Q: The target is a phage-related protein from Chromatiales.

Target sequence: MLEYQGIRLTIRYCEQPPQGVDPSAWSPPSWDQALAHIPAKKHGSIFAKMLARQTILADKAQLRSPDHWNTEGETPDGKRFYAIKVDKIRAYGWFSIRHKGVFFISHFAFKKGQKLASSDANRVIANWRKFEEQQP

Starting binder sequence: MKIFRLFEEQLLKFLDRFIKKNKNNPNVEELLKDFIEDVIKTFVKEVPDDEKKEEFVRVAEELYEKVYEKYKESQ

Predicted starting complex, target first:
Amino acid sequence: MLEYQGIRLTIRYCEQPPQGVDPSAWSPPSWDQALAHIPAKKHGSIFAKMLARQTILADKAQLRSPDHWNTEGETPDGKRFYAIKVDKIRAYGWFSIRHKGVFFISHFAFKKGQKLASSDANRVIANWRKFEEQQP
Amino acid sequence: MKIFRLFEEQLLKFLDRFIKKNKNNPNVEELLKDFIEDVIKTFVKEVPDDEKKEEFVRVAEELYEKVYEKYKESQ
Repeated sequence: MLEYQGIRLTIRYCEQPPQGVDPSAWSPPSWDQALAHIPAKKHGSIFAKMLARQTILADKAQLRSPDHWNTEGETPDGKRFYAIKVDKIRAYGWFSIRHKGVFFISHFAFKKGQKLASSDANRVIANWRKFEEQQP
Repeated sequence: MKIFRLFEEQLLKFLDRFIKKNKNNPNVEELLKDFIEDVIKTFVKEVPDDEKKEEFVRVAEELYEKVYEKYKESQ
């Protein structure tokens, strides 16, 4: 399972390596897709900031609002999902109800406009249903 | 599991692309050092935990050395 355990939370990714692929040699496709919109000279600092903010979230269960994250929309249970923010990159995620102490990262996205894209909201909701409602 | 291993491949990709883009530049070693130092500085500035700062620095320097040795072997 692609995940990172901090002091307060485990960060878990809805995107997972295919079976048989080494997790350390794989990155979420949404991250690569989002980063493709950013000039290469910025990739290092954006990577470092996104990694730092996930590290802090896992240890503190919060980030500085609104600069580093904010609520964006609602999951079907009426609770909020969040966007971790670095430049125009967003990591959309939510605090799991079913899995105590887990924050799921649905996917990464490049934010073109000021409004949450419907495709991003729909993707969060689809992942939420998959991981919160559907049972093995 | 350490979060840095989740993104190790991405850092290697960035370093490899950086080397390829600058391979004809006589100062490529210095440019690569500047890039890695900026990545390290950025992370260390944001993260308060000293142990996590130190771990990130260690991983980033190891990846830098791996990529630079690979570049030297290809010359």

A: All structures and binding effects here are computational predictions, with no experimental measurements behind them.

Q: What does I3V/F43L/P48L do to the starting binder?

A: It is predicted to bind much worse, so the start remains the parent. Binder I3, in helix 1, lies against target Y4, L51 and Q54, while valine reaches only Y4. In helix 2, F43L trades target L51 and A52 for A48, and the loop mutation P48L gives up target I56. Poorer coverage of this largely nonpolar surface probably contributes, though no mutation is tested alone.

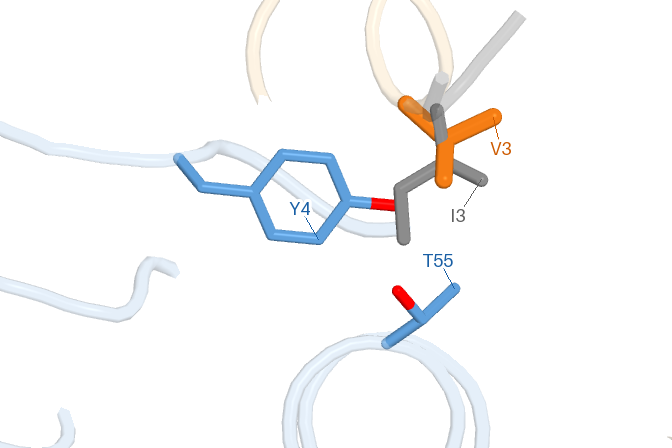
I3V near target Y4 and T55, with the old binder laid onto the new pose, the old side chain gray, the new one orange and target residues blue. Each close-up shows one of several predicted models, with close polar atoms joined by dashes; the text counts only contacts that most of the models share.

Q: How does L11S/F43M/K52A fare?

A: It is expected to reduce affinity sharply and is dropped. No reliable pose emerges, leaving only the old contacts to reason from: binder L11 against target F47, F43 against target L51 and A52, and K52, in helix 3, forming a salt bridge with target D59. Serine and alanine are poorly suited to replace a hydrophobic contact and a charge pair.

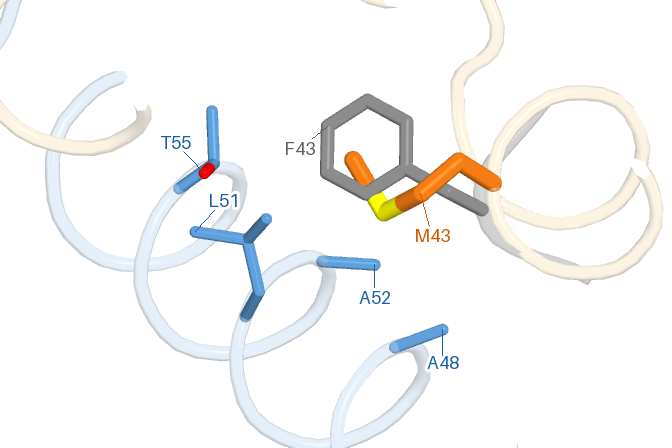
F43M beside target A48, L51, A52 and T55.

Q: What about F7V/E46I?

A: This variant is predicted to bind worse, and the parent stays. Binder F7 spans target F47, L51 and Q54, but the smaller valine retains only L51. At binder position 46, isoleucine touches target K49 and A52 but cannot keep glutamate's salt bridge to R53. Either loss could matter.

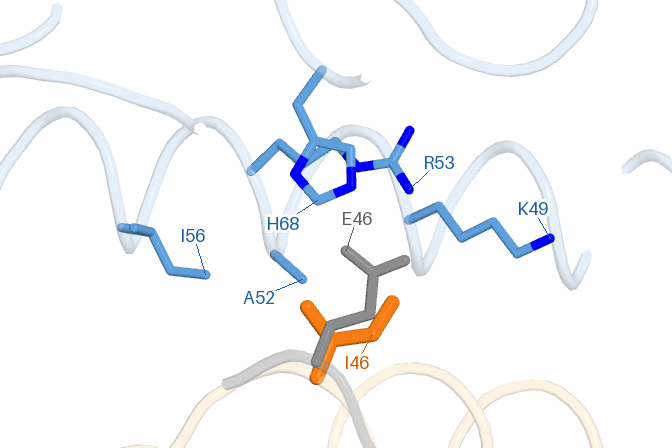
E46I with target K49, A52, R53, I56 and H68.

Q: And M1F/E46W/K52V?

A: A large drop in affinity is expected, so it is set aside. Its placement on the target is uncertain. Binder M1 only grazes target Y4 in the parent, whereas the other mutations remove the salt bridges to target R53 and D59, a plausible cost.

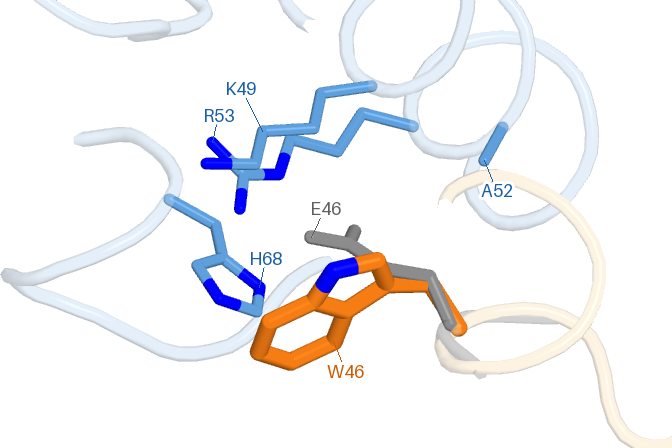
E46W near target K49, A52, R53 and H68.

Q: What happens with V39P/E46Y?

A: Predicted binding is much worse, and the parent is unchanged. There is no dependable model of the complex. Binder V39 normally rests on target G44, and proline, lacking a backbone NH, may distort helix 2 there. Tyrosine also removes the charge that pairs with target R53.

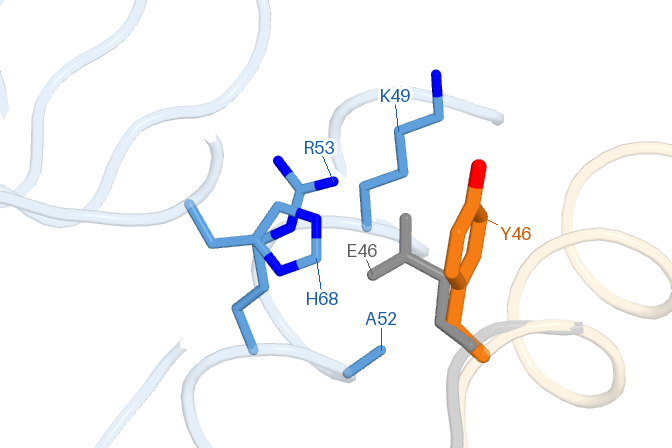
E46Y alongside target K49, A52, R53 and H68.

Q: What is the effect of L6Y?

A: Affinity is expected to stay about the same, and the mutation is not kept. Tyrosine preserves leucine's contacts with target L2 and Y13 and adds P28, but binder I3 loses target L51 and Q54. The gain and loss may cancel.

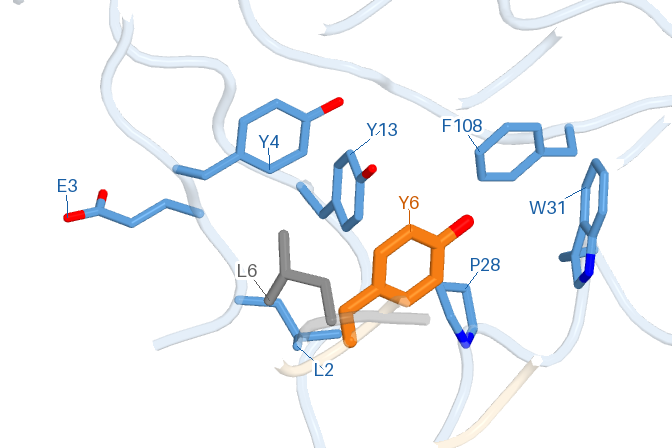
L6Y among target L2, E3, Y4, Y13, P28, W31 and F108.

Q: How about L6M/E9N?

A: The pair is expected to enhance affinity and becomes the parent. Binder M6 leaves target L2, keeps Y13 and reaches P28, W31 and F108, so a flexible nonpolar chain seems to suit this aromatic patch. Binder E9 touches only target A25, while asparagine lies along S24, A25 and W26 and hydrogen bonds to the W26 backbone. Either mutation could supply the benefit.

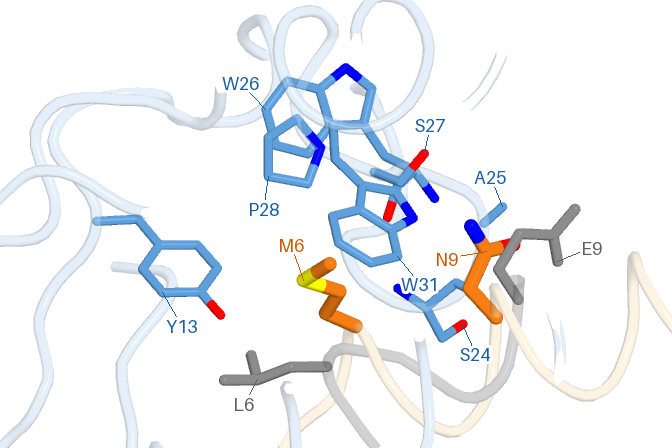
L6M/E9N with target Y13, S24, A25, W26, S27, P28 and W31.

Q: What does F4N/V39I/F43M do?

A: It is predicted to bind far worse and is discarded. Binder F4 covers target Y4, L51 and Q54; asparagine keeps only Y4, adding a hydrogen bond to Y13. V39I shifts from target G44 to F47, and binder M43 retains L51 and A52 while adding A48. Binder N9, Q10 and T42 also lose contacts, suggesting a change in how both helices sit.

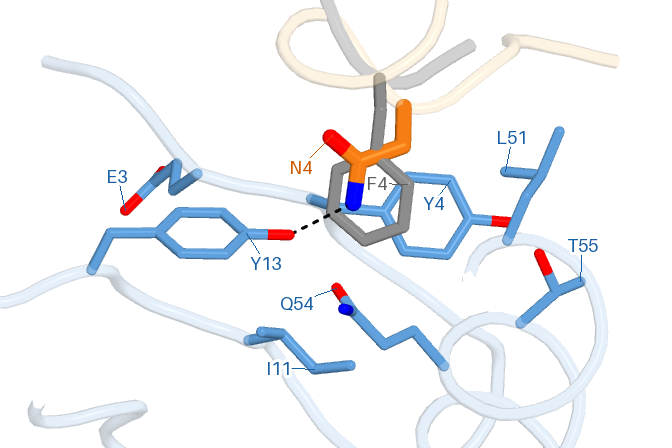
F4N near target E3, Y4, I11, Y13, L51, Q54 and T55.

Q: And T42Y/E46Q?

A: These are expected to reduce affinity greatly, and neither is retained. Binder T42 fits against target S45, A48 and K49, while tyrosine loses A48, perhaps because it is too bulky. Glutamine resembles glutamate in shape and still touches target A52, but cannot form the R53 salt bridge. Binder R17 also loses its hydrogen bond to target H43.

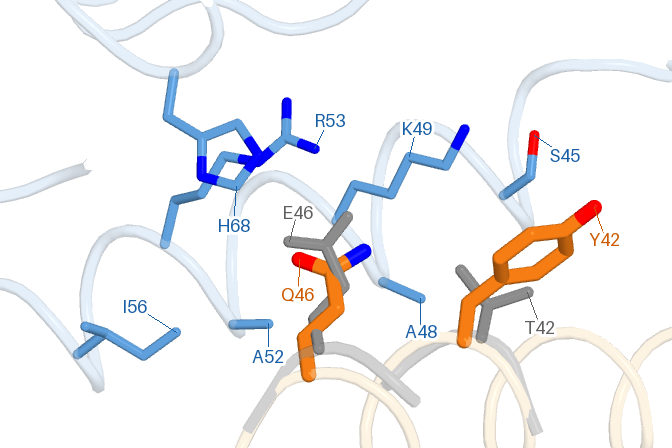
T42Y/E46Q beside target S45, A48, K49, A52, R53, I56 and H68.

Q: How does F4G/F7W compare with the parent?

A: It is predicted to bind better and takes over as parent. Glycine gives up binder F4's contacts with target Y4, L51 and Q54. Tryptophan, meanwhile, keeps F7's hold on target F47 and L51 and extends to W31 and F108. The larger ring probably fills this hydrophobic site more fully, and glycine may make room for it, but their effects are not separated.

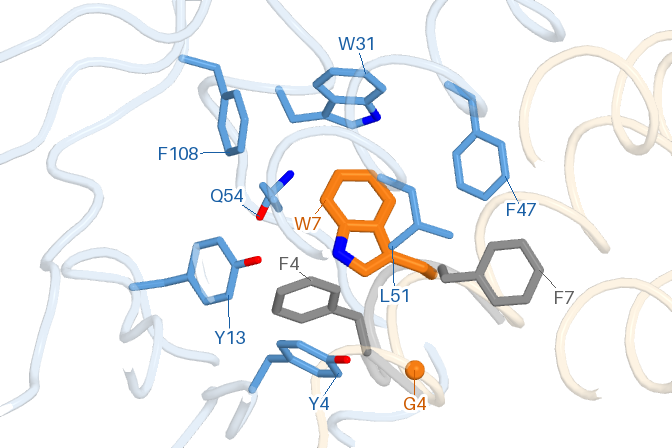
F4G/F7W among target Y4, Y13, W31, F47, L51, Q54 and F108.

Q: What comes of I3V/V39G/E46W?

A: Much worse binding is predicted, so the parent stands. The binder finds no convincing pose. In the parent, binder I3 touches target Y4 and Y13, V39 covers G44, and E46 pairs with R53. The mutations shrink the nonpolar side chains and remove the charge, and glycine may also loosen helix 2.

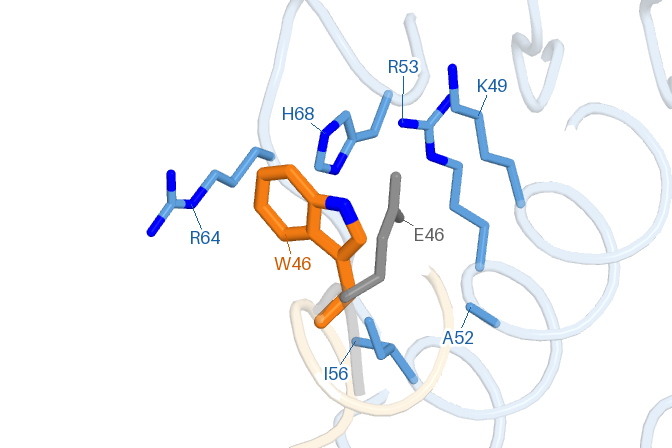
E46W with target K49, A52, R53, I56, R64 and H68.

Q: What about K2Y/R5F?

A: Predicted affinity is essentially unchanged, and the variant is not adopted. Binder K2 merely brushes target E3, while tyrosine rests on Y4. R5F moves from target S24 to L2, Y4 and Y13. These aromatic contacts near the binder's N-terminus bring no evident benefit, and the contacts alone do not show why.

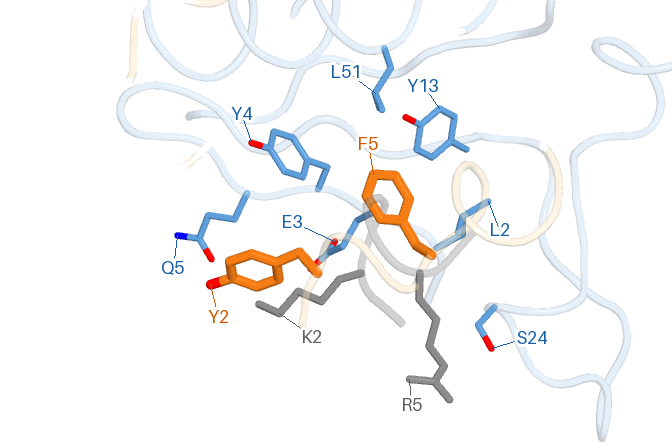
K2Y/R5F near target L2, E3, Y4, Q5, Y13, S24 and L51.

Q: And L11M/F56I?

A: The variant is expected to reduce affinity and is not kept. Methionine preserves binder L11's contact with target F47. However, binder F56 reaches from helix 3 to target F47 and L51, and isoleucine only skims L51. Losing that ring may outweigh the contacts gained by binder I3, M6 and W7.

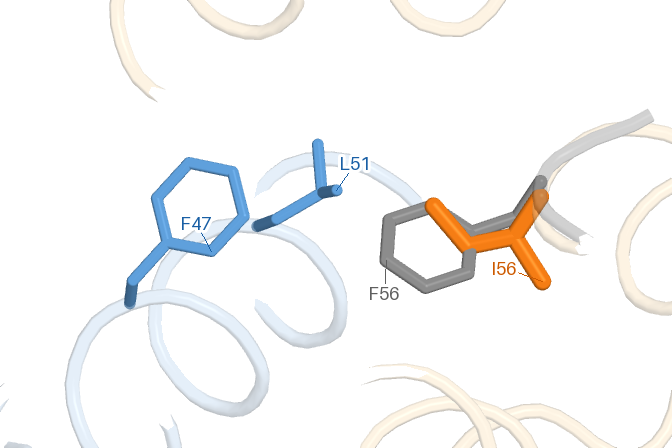
F56I beside target F47 and L51.

Q: What happens with I3N/W7H?

A: It is predicted to bind much worse, leaving the parent in place. Asparagine loses binder I3's packing on target Y4 and Y13 and its backbone hydrogen bond with E3. Histidine leaves target W31, F47 and F108, lying instead against Y4, L51 and T55 and hydrogen bonding to T55. That bond seems a poor exchange for the buried tryptophan.

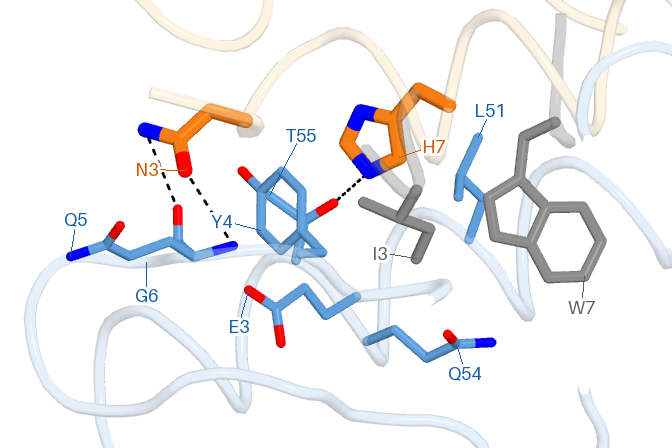
I3N/W7H with target E3, Y4, Q5, G6, L51, Q54 and T55.

Q: What does D16Q do?

A: It is expected to enhance affinity and is carried forward. Neither residue at this helix 1 position touches the target consistently, so contacts do not explain the gain. Glutamine favors helices more than aspartate does and removes a negative charge; either might help indirectly.

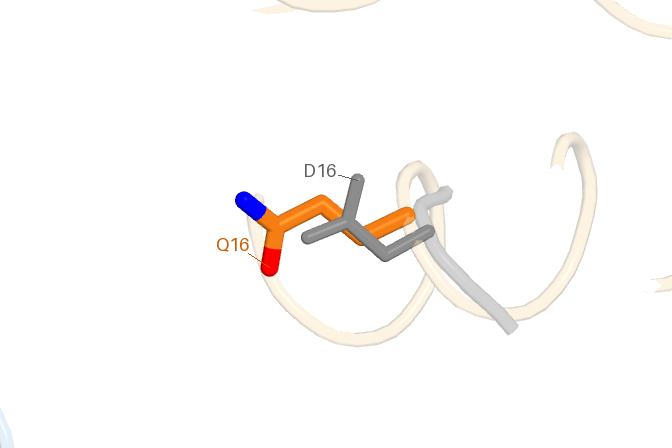
D16Q, with no target residue close enough to be drawn.

Q: How does Q10F fare?

A: A large reduction in affinity is predicted, so glutamine stays. Binder Q10 hydrogen bonds to target S27 and W31 while touching F47. Phenylalanine contacts target Y13, S27, P28 and F47 but cannot make those bonds, and binder M6 loses S27 and P28. As this is the only mutation, the site appears to need a polar partner despite its aromatic surroundings.

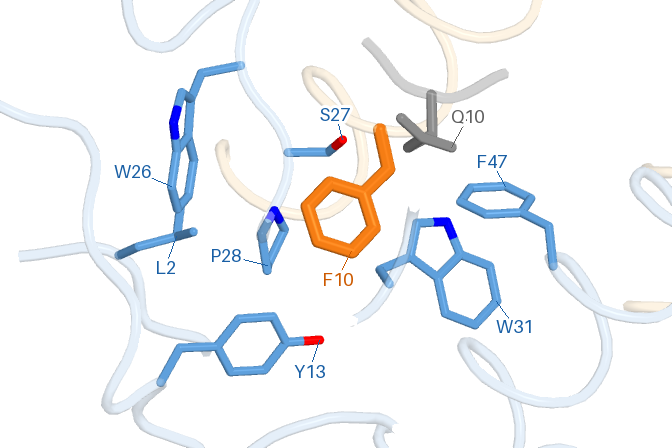
Q10F among target L2, Y13, W26, S27, P28, W31 and F47.

Q: What about F14Y/F43E?

A: This pair is predicted to bind far worse and is dropped. Its pose cannot be trusted. In the parent, binder F14 sits against target L35, H43 and F47, and binder F43 against L51 and A52. Burying a hydroxyl or, especially, a negative charge on these mostly nonpolar surfaces is probably costly.

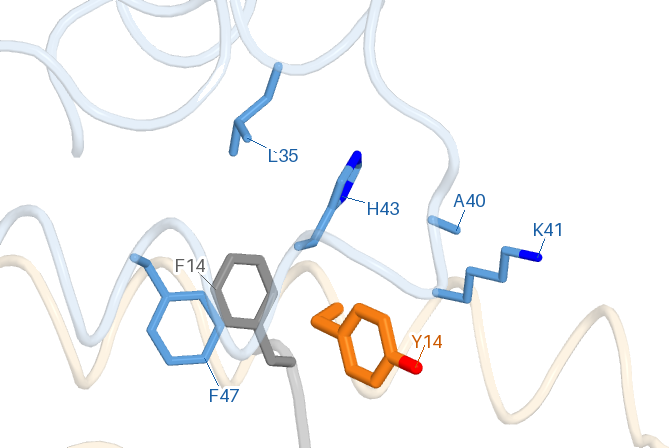
F14Y near target L35, A40, K41, H43 and F47.

Q: And G4M/F14L/K52H?

A: It is expected to enhance affinity and becomes the parent. Methionine reaches target F47, where glycine only grazes Y4. Binder L14 gives up target L35 but keeps H43 and F47. Binder H52 still touches target T55 and replaces the D59 salt bridge with a hydrogen bond. Binder I3 also gains packing on target Y4 and Q54. Added nonpolar contact may explain the gain, though no single mutation can be credited.

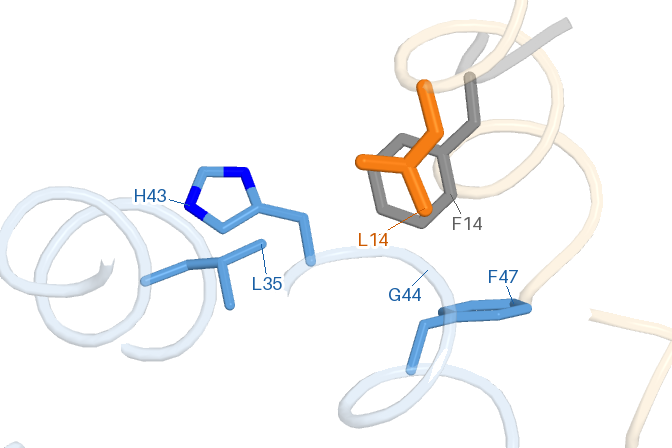
F14L beside target L35, H43, G44 and F47.

Q: Which design is best overall?

A: The one just described, which differs from the start by F4M/L6M/F7W/E9N/F14L/D16Q/K52H. It is predicted to bind far better than the start, with a confidently modelled interface.

Final sequence: MKIMRMWENQLLKLLQRFIKKNKNNPNVEELLKDFIEDVIKTFVKEVPDDEHKEEFVRVAEELYEKVYEKYKESQ

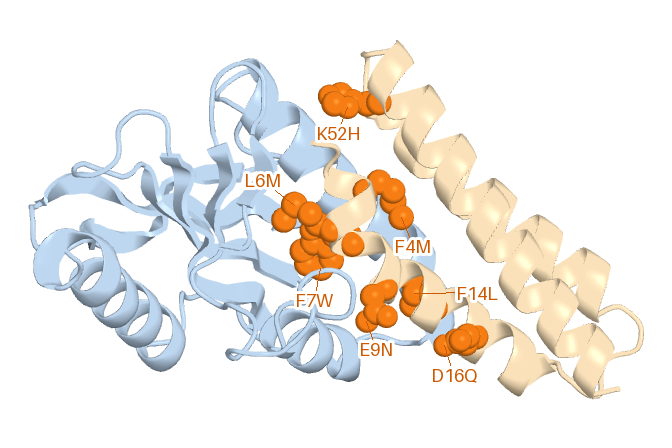
The whole final complex, with the target pale blue, the binder pale orange and side chains that differ from the start as orange spheres.

Q: What does this target want from a binder?

A: The predictions favor broad hydrophobic coverage of target F47 and L51. Binder W7 is central, reaching both along with Y13, P28, W31 and F108. Nonpolar I3, M4, L11, L14, F43 and F56 surround it, with M6 against target L2, E3, Y4 and Y13. Compact V39 and T42 suit the target helix around G44 and A48.

They also favor specific polar partners: binder Q10 hydrogen bonding to target S27, W31 and D32, acidic E46 opposite target R53, and a hydrogen bond donor at binder position 52 for target D59. Glutamine is preferred to aspartate at binder position 16, away from the interface.

The clearest thing to avoid is replacing binder Q10 with a nonpolar ring. Shrinking binder residues 3, 7, 43 or 56, removing E46's charge, and putting proline or glycine at position 39 also accompany worse predicted binding, though always alongside other mutations. Extra aromatics at binder positions 2, 5 and 6 offer no predicted advantage.